# Side-chain choices in a thioesterase minibinder

Target, a bacterial thioesterase: MNLYLRMLWVMLSSLWKPEMRVDALTSTLEQRVLPNDLDLNLHMNNGRFLTVCDLSRVDLFIRTGLLALMLKQKWAPIIVRHTMDYKKPLRPFQKYTVSMSITRWDEKYFYATHQFLSRGKVVAEGESTAVLLGREGVVPPEKVIEAVTARQNRTAVESH

Starting binder, 76 residues: SKELEEMVKMIKRGWRRALELAPLLTDYLKDAEKSGSIDKYDGFFVTMLRYFPLAVPILKPIYEKLAKKLEKERSQ

Folding the sequences together gives this model.
């Protein structure tokens, strides 16, 4: 299954997952190495690790309510830096998890960690730095978190 | 039962999200195509934006039927 169909599946499956609160911004997805993930050495291509991180990013966007806010406010997420350390190869059809955690933010940037685990071992890990751009430039992360929190508080009241 | 309550919550949450996101994604894609900003994002996000809204109407009657059935069982 190609990355486009895999992304759609993640979006559809994330719809019913529990809300991800702002005090624990961590997405973890179970994945499997597919034939179109492979390089000529029959291991997961190094560049594919970076693109698979987008799956956990979308899961986080849906489950926090941030995706809806970004679409309504016309905020565009831009990845300005992404690093990845490749520790062990992943073989065809090997199961792994991909995780993303937003660990901190400052006046301009969100900082996230990414981790790939398989068979109890870290096979790859890295970091990313992102900015949200609105119509008038950078959207301060504190404003983003405030908007997400306000949205989540309204939803919690309506569910009770 | 507790399992039934969790299933009802899950279905309601998923349906609420789908109803909100599908038109937002449709509108975002239309605006992005007109402004040319789609060229800034790779086809990965464009594919997401095109196909997610199409899947929601197909699943709508299934979710509604299941939600009504589970809600009726919960109230009994």
């Amino acid at each position: 299954m190609n990355l486009y169909l895999r992304m759609l599946w993640v979006m559809l499956s994330s719809l019913w997952k529990p809300e991800m609160r702002v005090d624990a911004l961590t997405s973890t997805l179970e994945q499997r190495v597919l034939p179109n993930d492979l390089d000529l050495n029959l291991h997961m291509n190094n560049g594919r690790f970076l693109t698979v991180c987008d799956l956990s990013r979308v899961d986080l966007f849906i489950r926090t309510g941030l995706l809806a806010l970004m679409l309504k406010q016309k905020w565009a997420p831009i990845i300005v830096r992404h690093t990845m350390d490749y520790k062990k190869p992943l073989r065809p059809f090997q199961k792994y998890t991909v995780s993303m955690s937003i660990t901190r933010w400052d006046e301009k940037y969100f900082y996230a960690t990414h981790q790939f685990l398989s068979r109890g071992k870290v096979v790859a890990e890295g970091e990313s730095t992102a900015v949200l751009l609105g119509r008038e430039g950078v959207v301060p992360p504190e404003k983003v978190i405030e908007a997400v929190t306000a949205r989540q508080n309204r939803t919690a009241v309506e569910s009770h | 039962s507790k399992e039934l309550e969790e299933m009802v919550k899950m279905i309601k949450r998923g349906w609420r999200r789908a109803l909100e996101l599908a038109p937002l994604l449709t509108d975002y894609l239309k605006d992005a195509e007109k402004s040319g900003s789609i060229d800034k994002y790779d086809g990965f996000f464009v594919t997401m934006l095109r196909y997610f809204p199409l899947a929601v109407p197909i699943l709508k009657p299934i979710y509604e039927k299941l939600a009504k059935k589970l809600e009726k069982e919960r109230s009994q």

The site combines a hydrophobic surface, including target Met7, Met11, Leu67 and Leu71, with exposed backbone and charged residues such as target Lys72, Lys74 and Arg151. The binder meets it with two helices and their connecting loop. All structures and binding outcomes here come from computation, not experiment.

Each candidate modifies the working design, the best so far. Residues belong to the binder unless marked as the target's.

## Helix 1 and the connecting loop

True or false: E20Y with G43H changes binding very little?

Result: False; predicted binding deteriorates. Glu20 forms salt bridges with target Lys72 and Arg151, whereas neutral Tyr20 only rests against target Ala68 and Arg151. Position 43 grazes target Tyr4 either way. Lost charge pairing is a plausible cause, though neither substitution is tested alone.

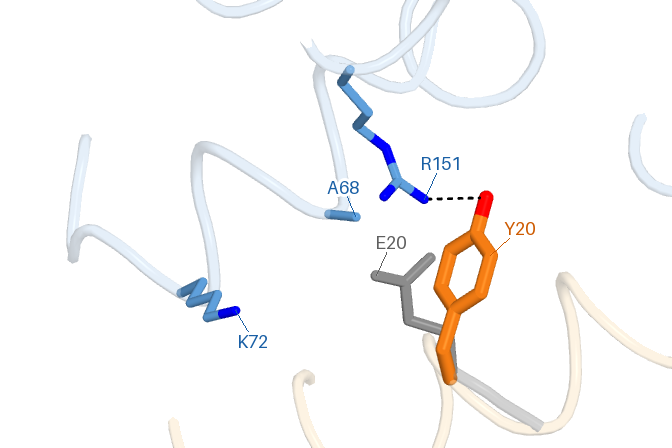
E20Y beside target Ala68, Lys72 and Arg151, with the old side chain gray, the new one orange and target residues blue. Here and below, any dashes link polar atoms that lie close in one sampled model; a bond that most other predictions lack is treated as absent in the text.

Compared with the working design, does Y28W improve binding?

Result: Yes, predicted binding improves, and Trp28 is carried forward. Both rings lie against target Leu71. The larger indole may cover it better, but Phe44 and Phe52 lose contact with target Tyr4 and Leu8, respectively, so the gain is not clearly explained.

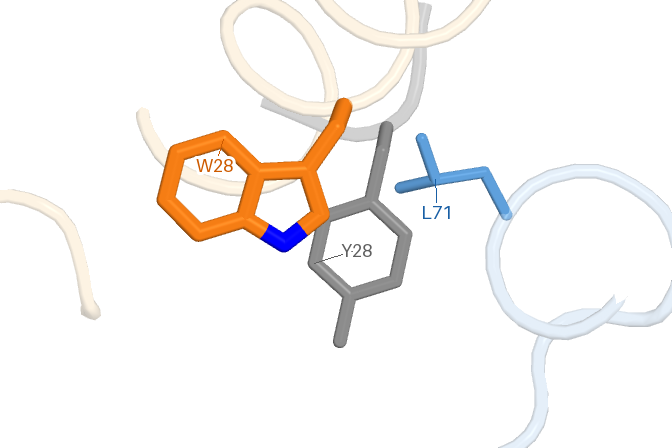
Y28W beside target Leu71.

Do D31P and D42S make this a weaker binder?

Result: Yes, weaker in the model. Asp31 loses its salt bridge to target Lys74, and Asp42 its contacts with target Met1 and Tyr4. Neither replacement finds a steady partner. Proline may also disturb helix 1, since it cannot donate a backbone hydrogen bond.

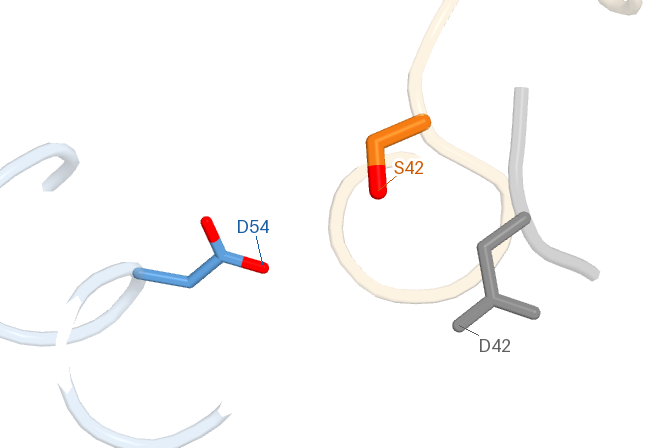
D42S near target Asp54, with the old binder overlaid on the new pose.

Are W28Y and D42P likely to make the binder stickier?

Result: Yes, it is predicted to be stickier, and both are kept. The restored Tyr28 reaches beyond target Leu71 to Lys74 and Trp75, hydrogen bonding to the latter's backbone. Position 42 moves from target Met1 and Tyr4 to Pro77, while Phe44 gains target Arg57, Val58 and Phe61. Only Pro42 now differs from the start, suggesting that a stiffer loop seats the nearby aromatics better.

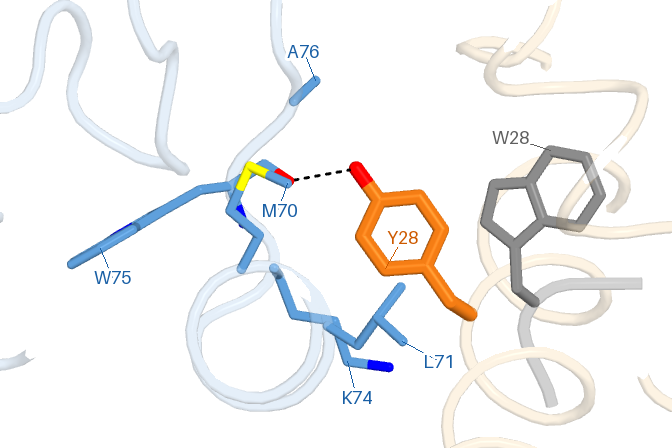
W28Y among target Met70, Leu71, Lys74, Trp75 and Ala76.

## Arg17 and the face of helix 2

What is the expected binding outcome of R17I?

Result: Likely comparable to the working design, which stays. Ile17 still touches target Leu15 but cannot reproduce arginine's hydrogen bonds to the backbone of target Ser14, Leu15 and Lys17. A new backbone hydrogen bond from Ile11 to target Trp16 may partly compensate.

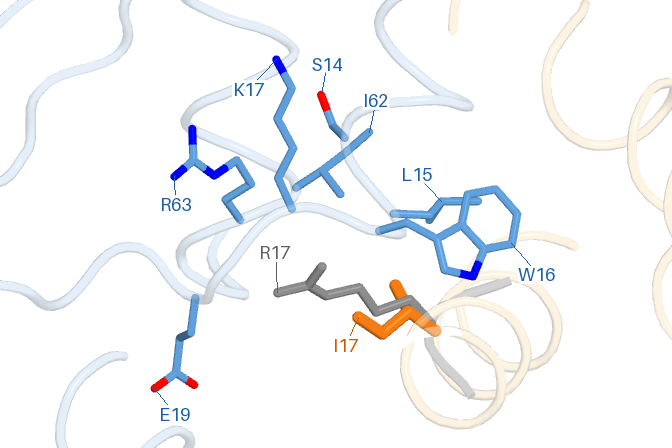
R17I near target Ser14, Leu15, Trp16 and Lys17.

True or false: R17K with M48Y leaves binding much as it was?

Result: False; computed binding deteriorates sharply. Lys17 lacks arginine's backbone hydrogen bonds. Met48 nestles among target Met11, Val58 and Leu67, but Tyr48 lies against target Leu3, Tyr4 and Met7 instead. A rigid, polar-tipped ring may not fit where flexible methionine does.

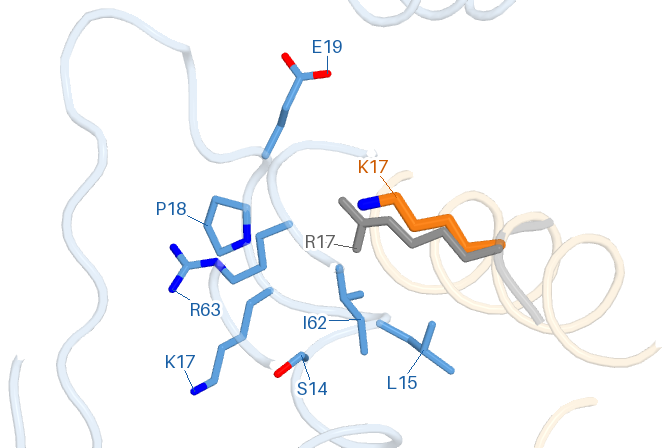
R17K near target Ser14, Leu15 and Lys17.

Does the F52M version bind better than the working design?

Result: No, predicted binding is on a par, and Phe52 stays. Methionine retains target Met11 and Leu15 while trading target Leu12 for Ile62. This hydrophobic patch apparently does not require a ring.

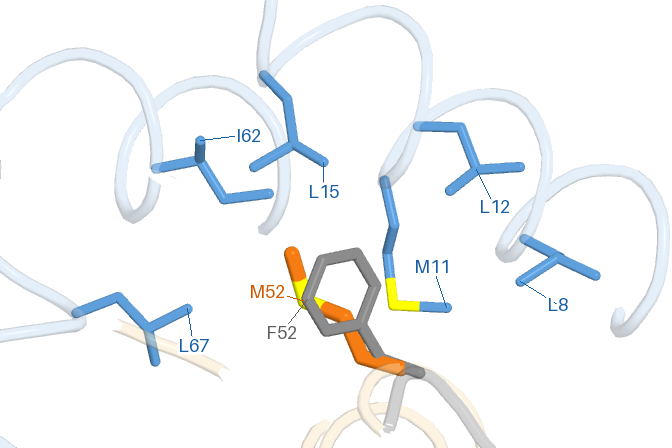
F52M among target Met11, Leu12, Leu15 and Ile62.

Do G14Y and M48F weaken binding?

Result: Yes, modelled binding is far weaker. Tyr14 presses on target Leu15 and Trp16, which glycine hardly reaches, and Phe48 adds target Ile62 to methionine's contacts. However, Tyr28 loses target Trp75 and Phe44 loses target Arg57. Extra bulk at either position may keep the rest of the interface from settling.

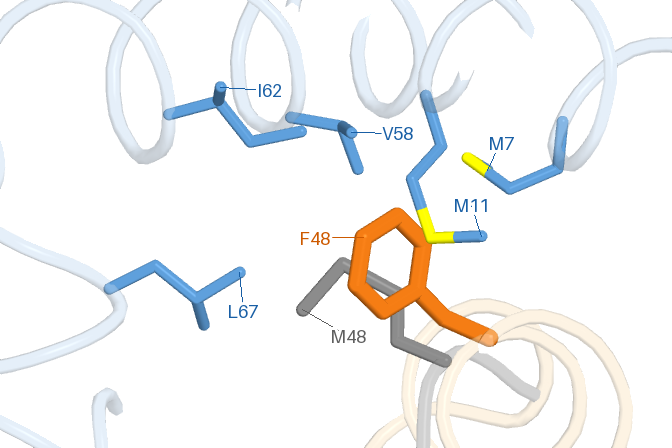
M48F among target Met11, Val58, Ile62 and Leu67.

Is F44L likely to make the binder stickier?

Result: No, it is expected to be less sticky. Phe44 spans target Met7, Asp54, Arg57, Val58 and Phe61, whereas leucine meets target Leu3, Tyr4 and Met7. Hydrophobicity alone seems insufficient here; the ring's reach and broad face probably matter.

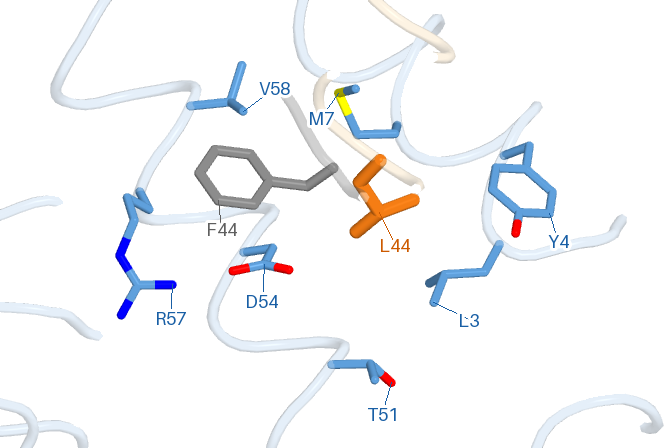
F44L near target Leu3, Tyr4, Met7, Asp54, Arg57 and Val58.

What binding outcome is expected from L24D with F44R?

Result: Likely much impaired. Asp24 forms a salt bridge with target Lys72 but gives up leucine's contact with target Ala68. Arg44 pairs with target Asp54 but abandons target Arg57, Val58 and Phe61. The new charge pairs probably cannot repay the lost packing and the cost of shedding water.

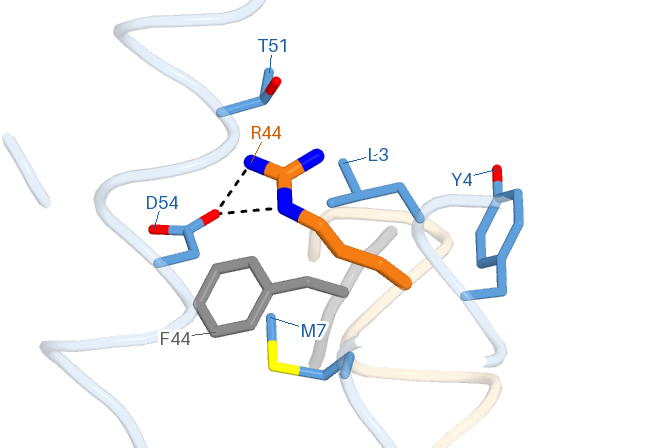
F44R near target Tyr4, Met7 and Asp54, with the old binder overlaid on the new pose.

## Polar side chains along helix 1

True or false: R17K with T47S changes binding very little?

Result: True in the model, and neither is kept. Lys17 again loses the backbone hydrogen bonds, while position 47 moves from target Met7 to Tyr4. This tolerance suggests that M48Y drives the earlier large decline with R17K.

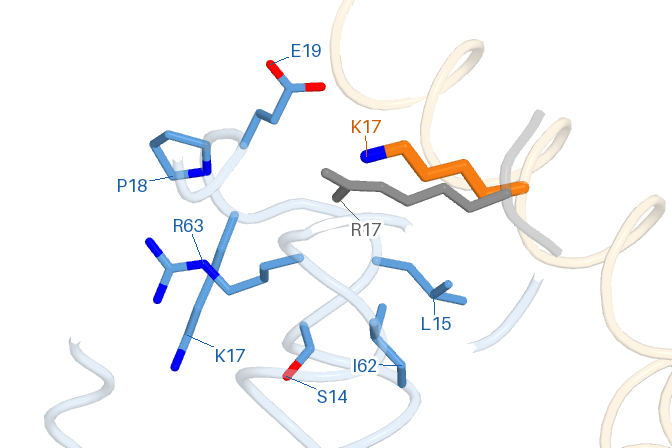
R17K beside target Ser14, Leu15, Lys17 and Pro18.

Compared with the working design, do R13Q and L21I improve binding?

Result: No, computed binding is on a par, so the working design stands. Gln13 loses target Pro18 but preserves the hydrogen bonds to the backbone of target Trp16 and Lys17, which need a donor rather than a charge. Ile21, like leucine, contacts target Leu67 and Ala68.

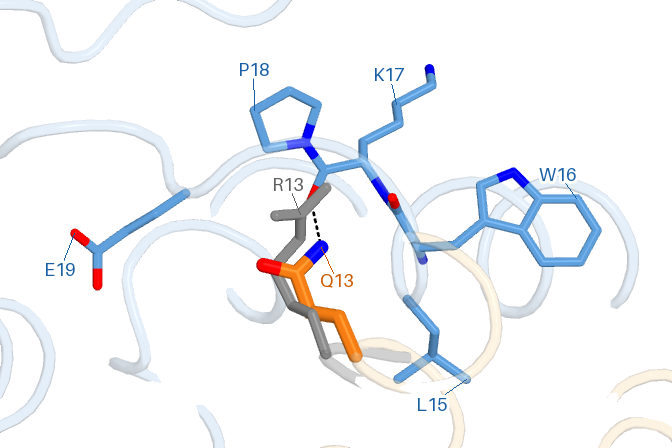
R13Q near target Trp16, Lys17 and Pro18.

Does D27E make this a weaker binder?

Result: No, predicted binding is essentially unchanged, and Asp27 stays. Both acidic side chains only brush target Lys74, so the extra length seems to offer nothing.

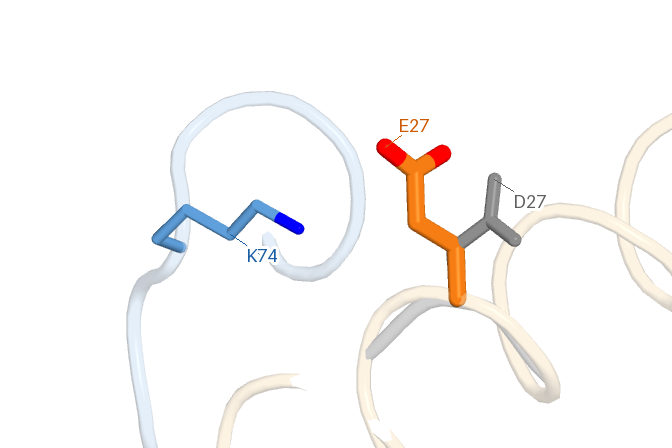
D27E near target Lys74.

## Helix 2 and its neighbours

Is F45I likely to make the binder stickier?

Result: No, it is predicted to be far less sticky. Phe45 rests on target Leu71 and Pro77, while the shorter, branched isoleucine makes no lasting contact. Tyr28 also loses target Trp75, and Tyr41 target Ala76, suggesting that the ring supports this whole region.

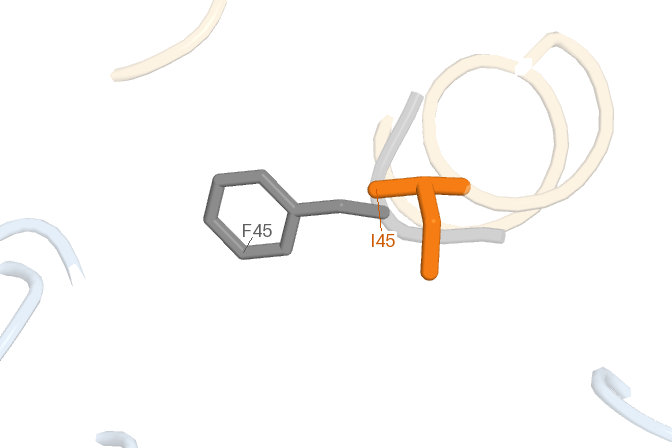
F45I with the old binder overlaid on the new pose and no target residue close enough to draw.

What is the expected outcome of R17A with M48R?

Result: Binding is likely impaired. Ala17 lacks arginine's hydrogen bonds, Arg48 leaves methionine's hydrophobic site for target Tyr4 and Met7, and the binder shifts. Since position 17 tolerates other replacements, the charge at 48 is the likelier cause.

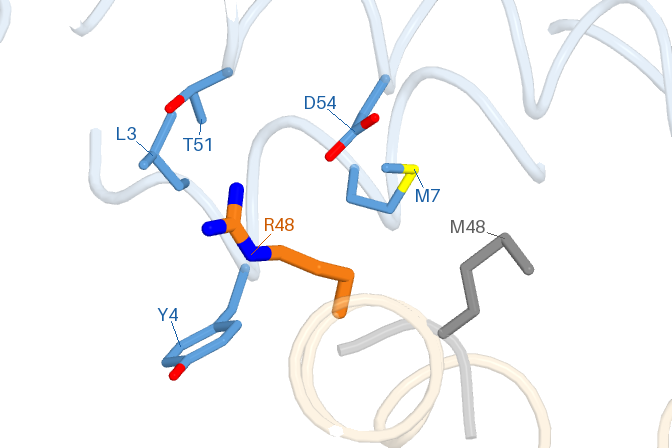
M48R near target Tyr4, Met7 and Asp54, with the old binder overlaid on the new pose.

True or false: R13K with F45Y makes little difference to binding?

Result: False; predicted binding deteriorates greatly. Lys13 loses the hydrogen bonds to target Trp16 and Lys17, Tyr45 has no steady partner, and the binder changes position. A hydroxyl may be unwelcome beside target Leu71 and Pro77, though the two effects cannot be separated.

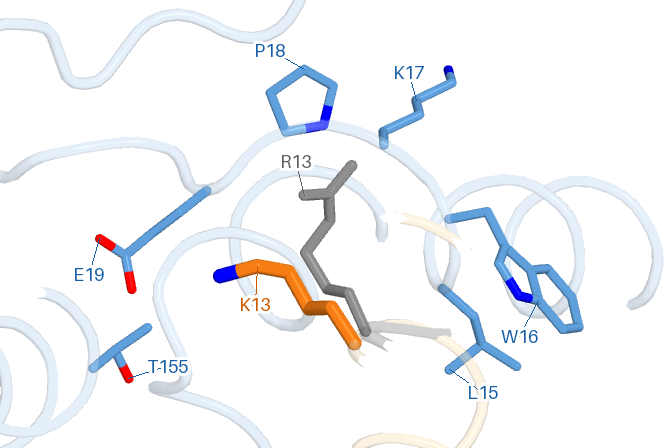
R13K near target Leu15, Trp16, Lys17, Glu19 and Thr155.

Does the version with I11A and F52L bind better than the working design?

Result: Yes, modelled binding improves, and both are carried forward. Position 11 skims target Trp16 before and after. Leu52 keeps only target Met11, but Ile58 and Leu59 take up target Leu12 and Leu15, and Met48 gains target Phe61. Smaller side chains may let helix 2 settle closer, though neither substitution can be credited alone.

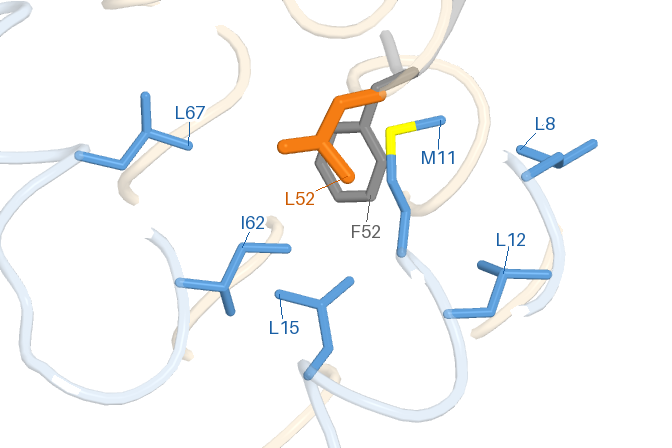
F52L among target Met11, Leu12 and Leu15.

Do A11M and F44L weaken binding?

Result: Yes, computed binding is far weaker. Met11 gains firmer contact with target Trp16, but Leu44 retains only target Met7, losing target Asp54, Arg57 and Phe61. This agrees with the decline from F44L alone, although bulk at 11 may contribute.

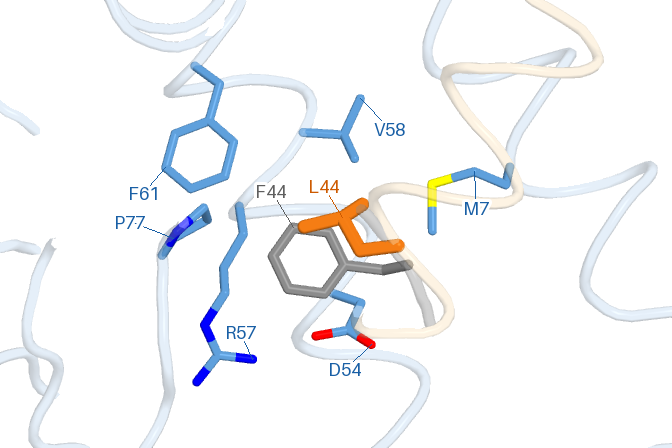
F44L near target Met7, Asp54, Arg57 and Phe61.

Are Y41M and Y51L likely to make the binder stickier?

Result: No, binding is expected to be about unchanged, and neither is kept. Met41 preserves the contact with target Ala76. Leu51 engages target Met7, Leu8 and Met11 more fully than tyrosine, but Asp31 loses its salt bridge to target Lys74, perhaps offsetting that gain.

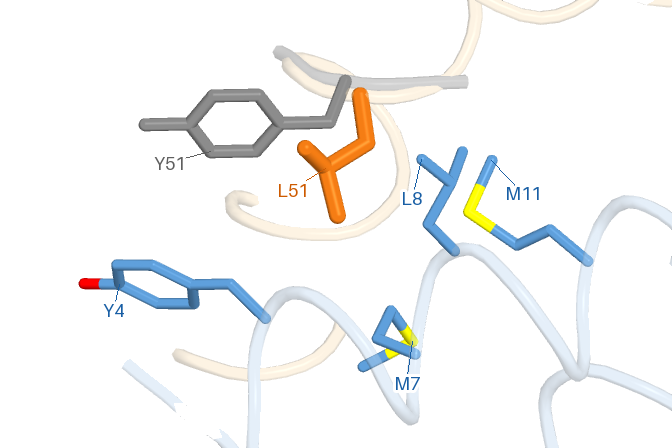
Y51L beside target Tyr4, Met7, Leu8 and Met11.

## The whole interface

The best design carries I11A, D42P and F52L and is predicted to bind far better than the start, with a confidently modelled interface.

Its sequence: SKELEEMVKMAKRGWRRALELAPLLTDYLKDAEKSGSIDKYPGFFVTMLRYLPLAVPILKPIYEKLAKKLEKERSQ

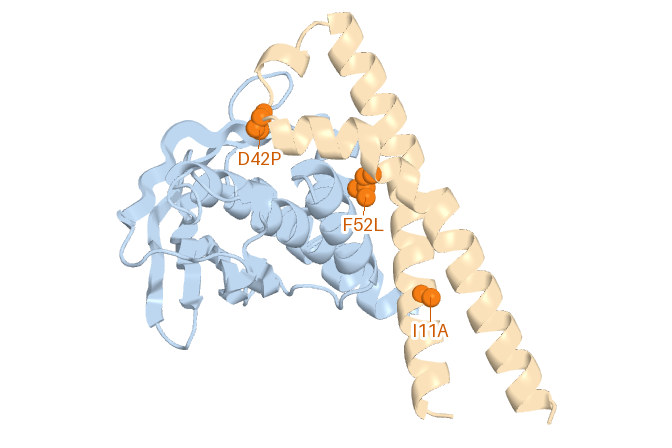
The final complex, with the target pale blue, the binder pale orange and side chains that differ from the start as orange spheres.

The predictions favor a hydrophobic core of specific shape: phenylalanine at 44 reaching target Arg57 and Phe61, phenylalanine at 45 against target Pro77, and flexible methionine at 48 among target Met11, Val58 and Leu67. They also favor proline at 42, alongside a Tyr28 that hydrogen bonds to the backbone of target Trp75, and the smaller pairing of Ala11 with Leu52.

Around that core, they support acidic residues at 20 and 31 facing target Lys72, Arg151 and Lys74, aliphatic residues at 21 and 24, and arginine or glutamine at 13 to reach the target backbone. Positions 17, 27, 41, 47 and 51 appear more forgiving. The changes to avoid, on these predictions, are smaller side chains at 44 or 45 and, judging from paired substitutions, rings at 48 or added charge and polarity in the core.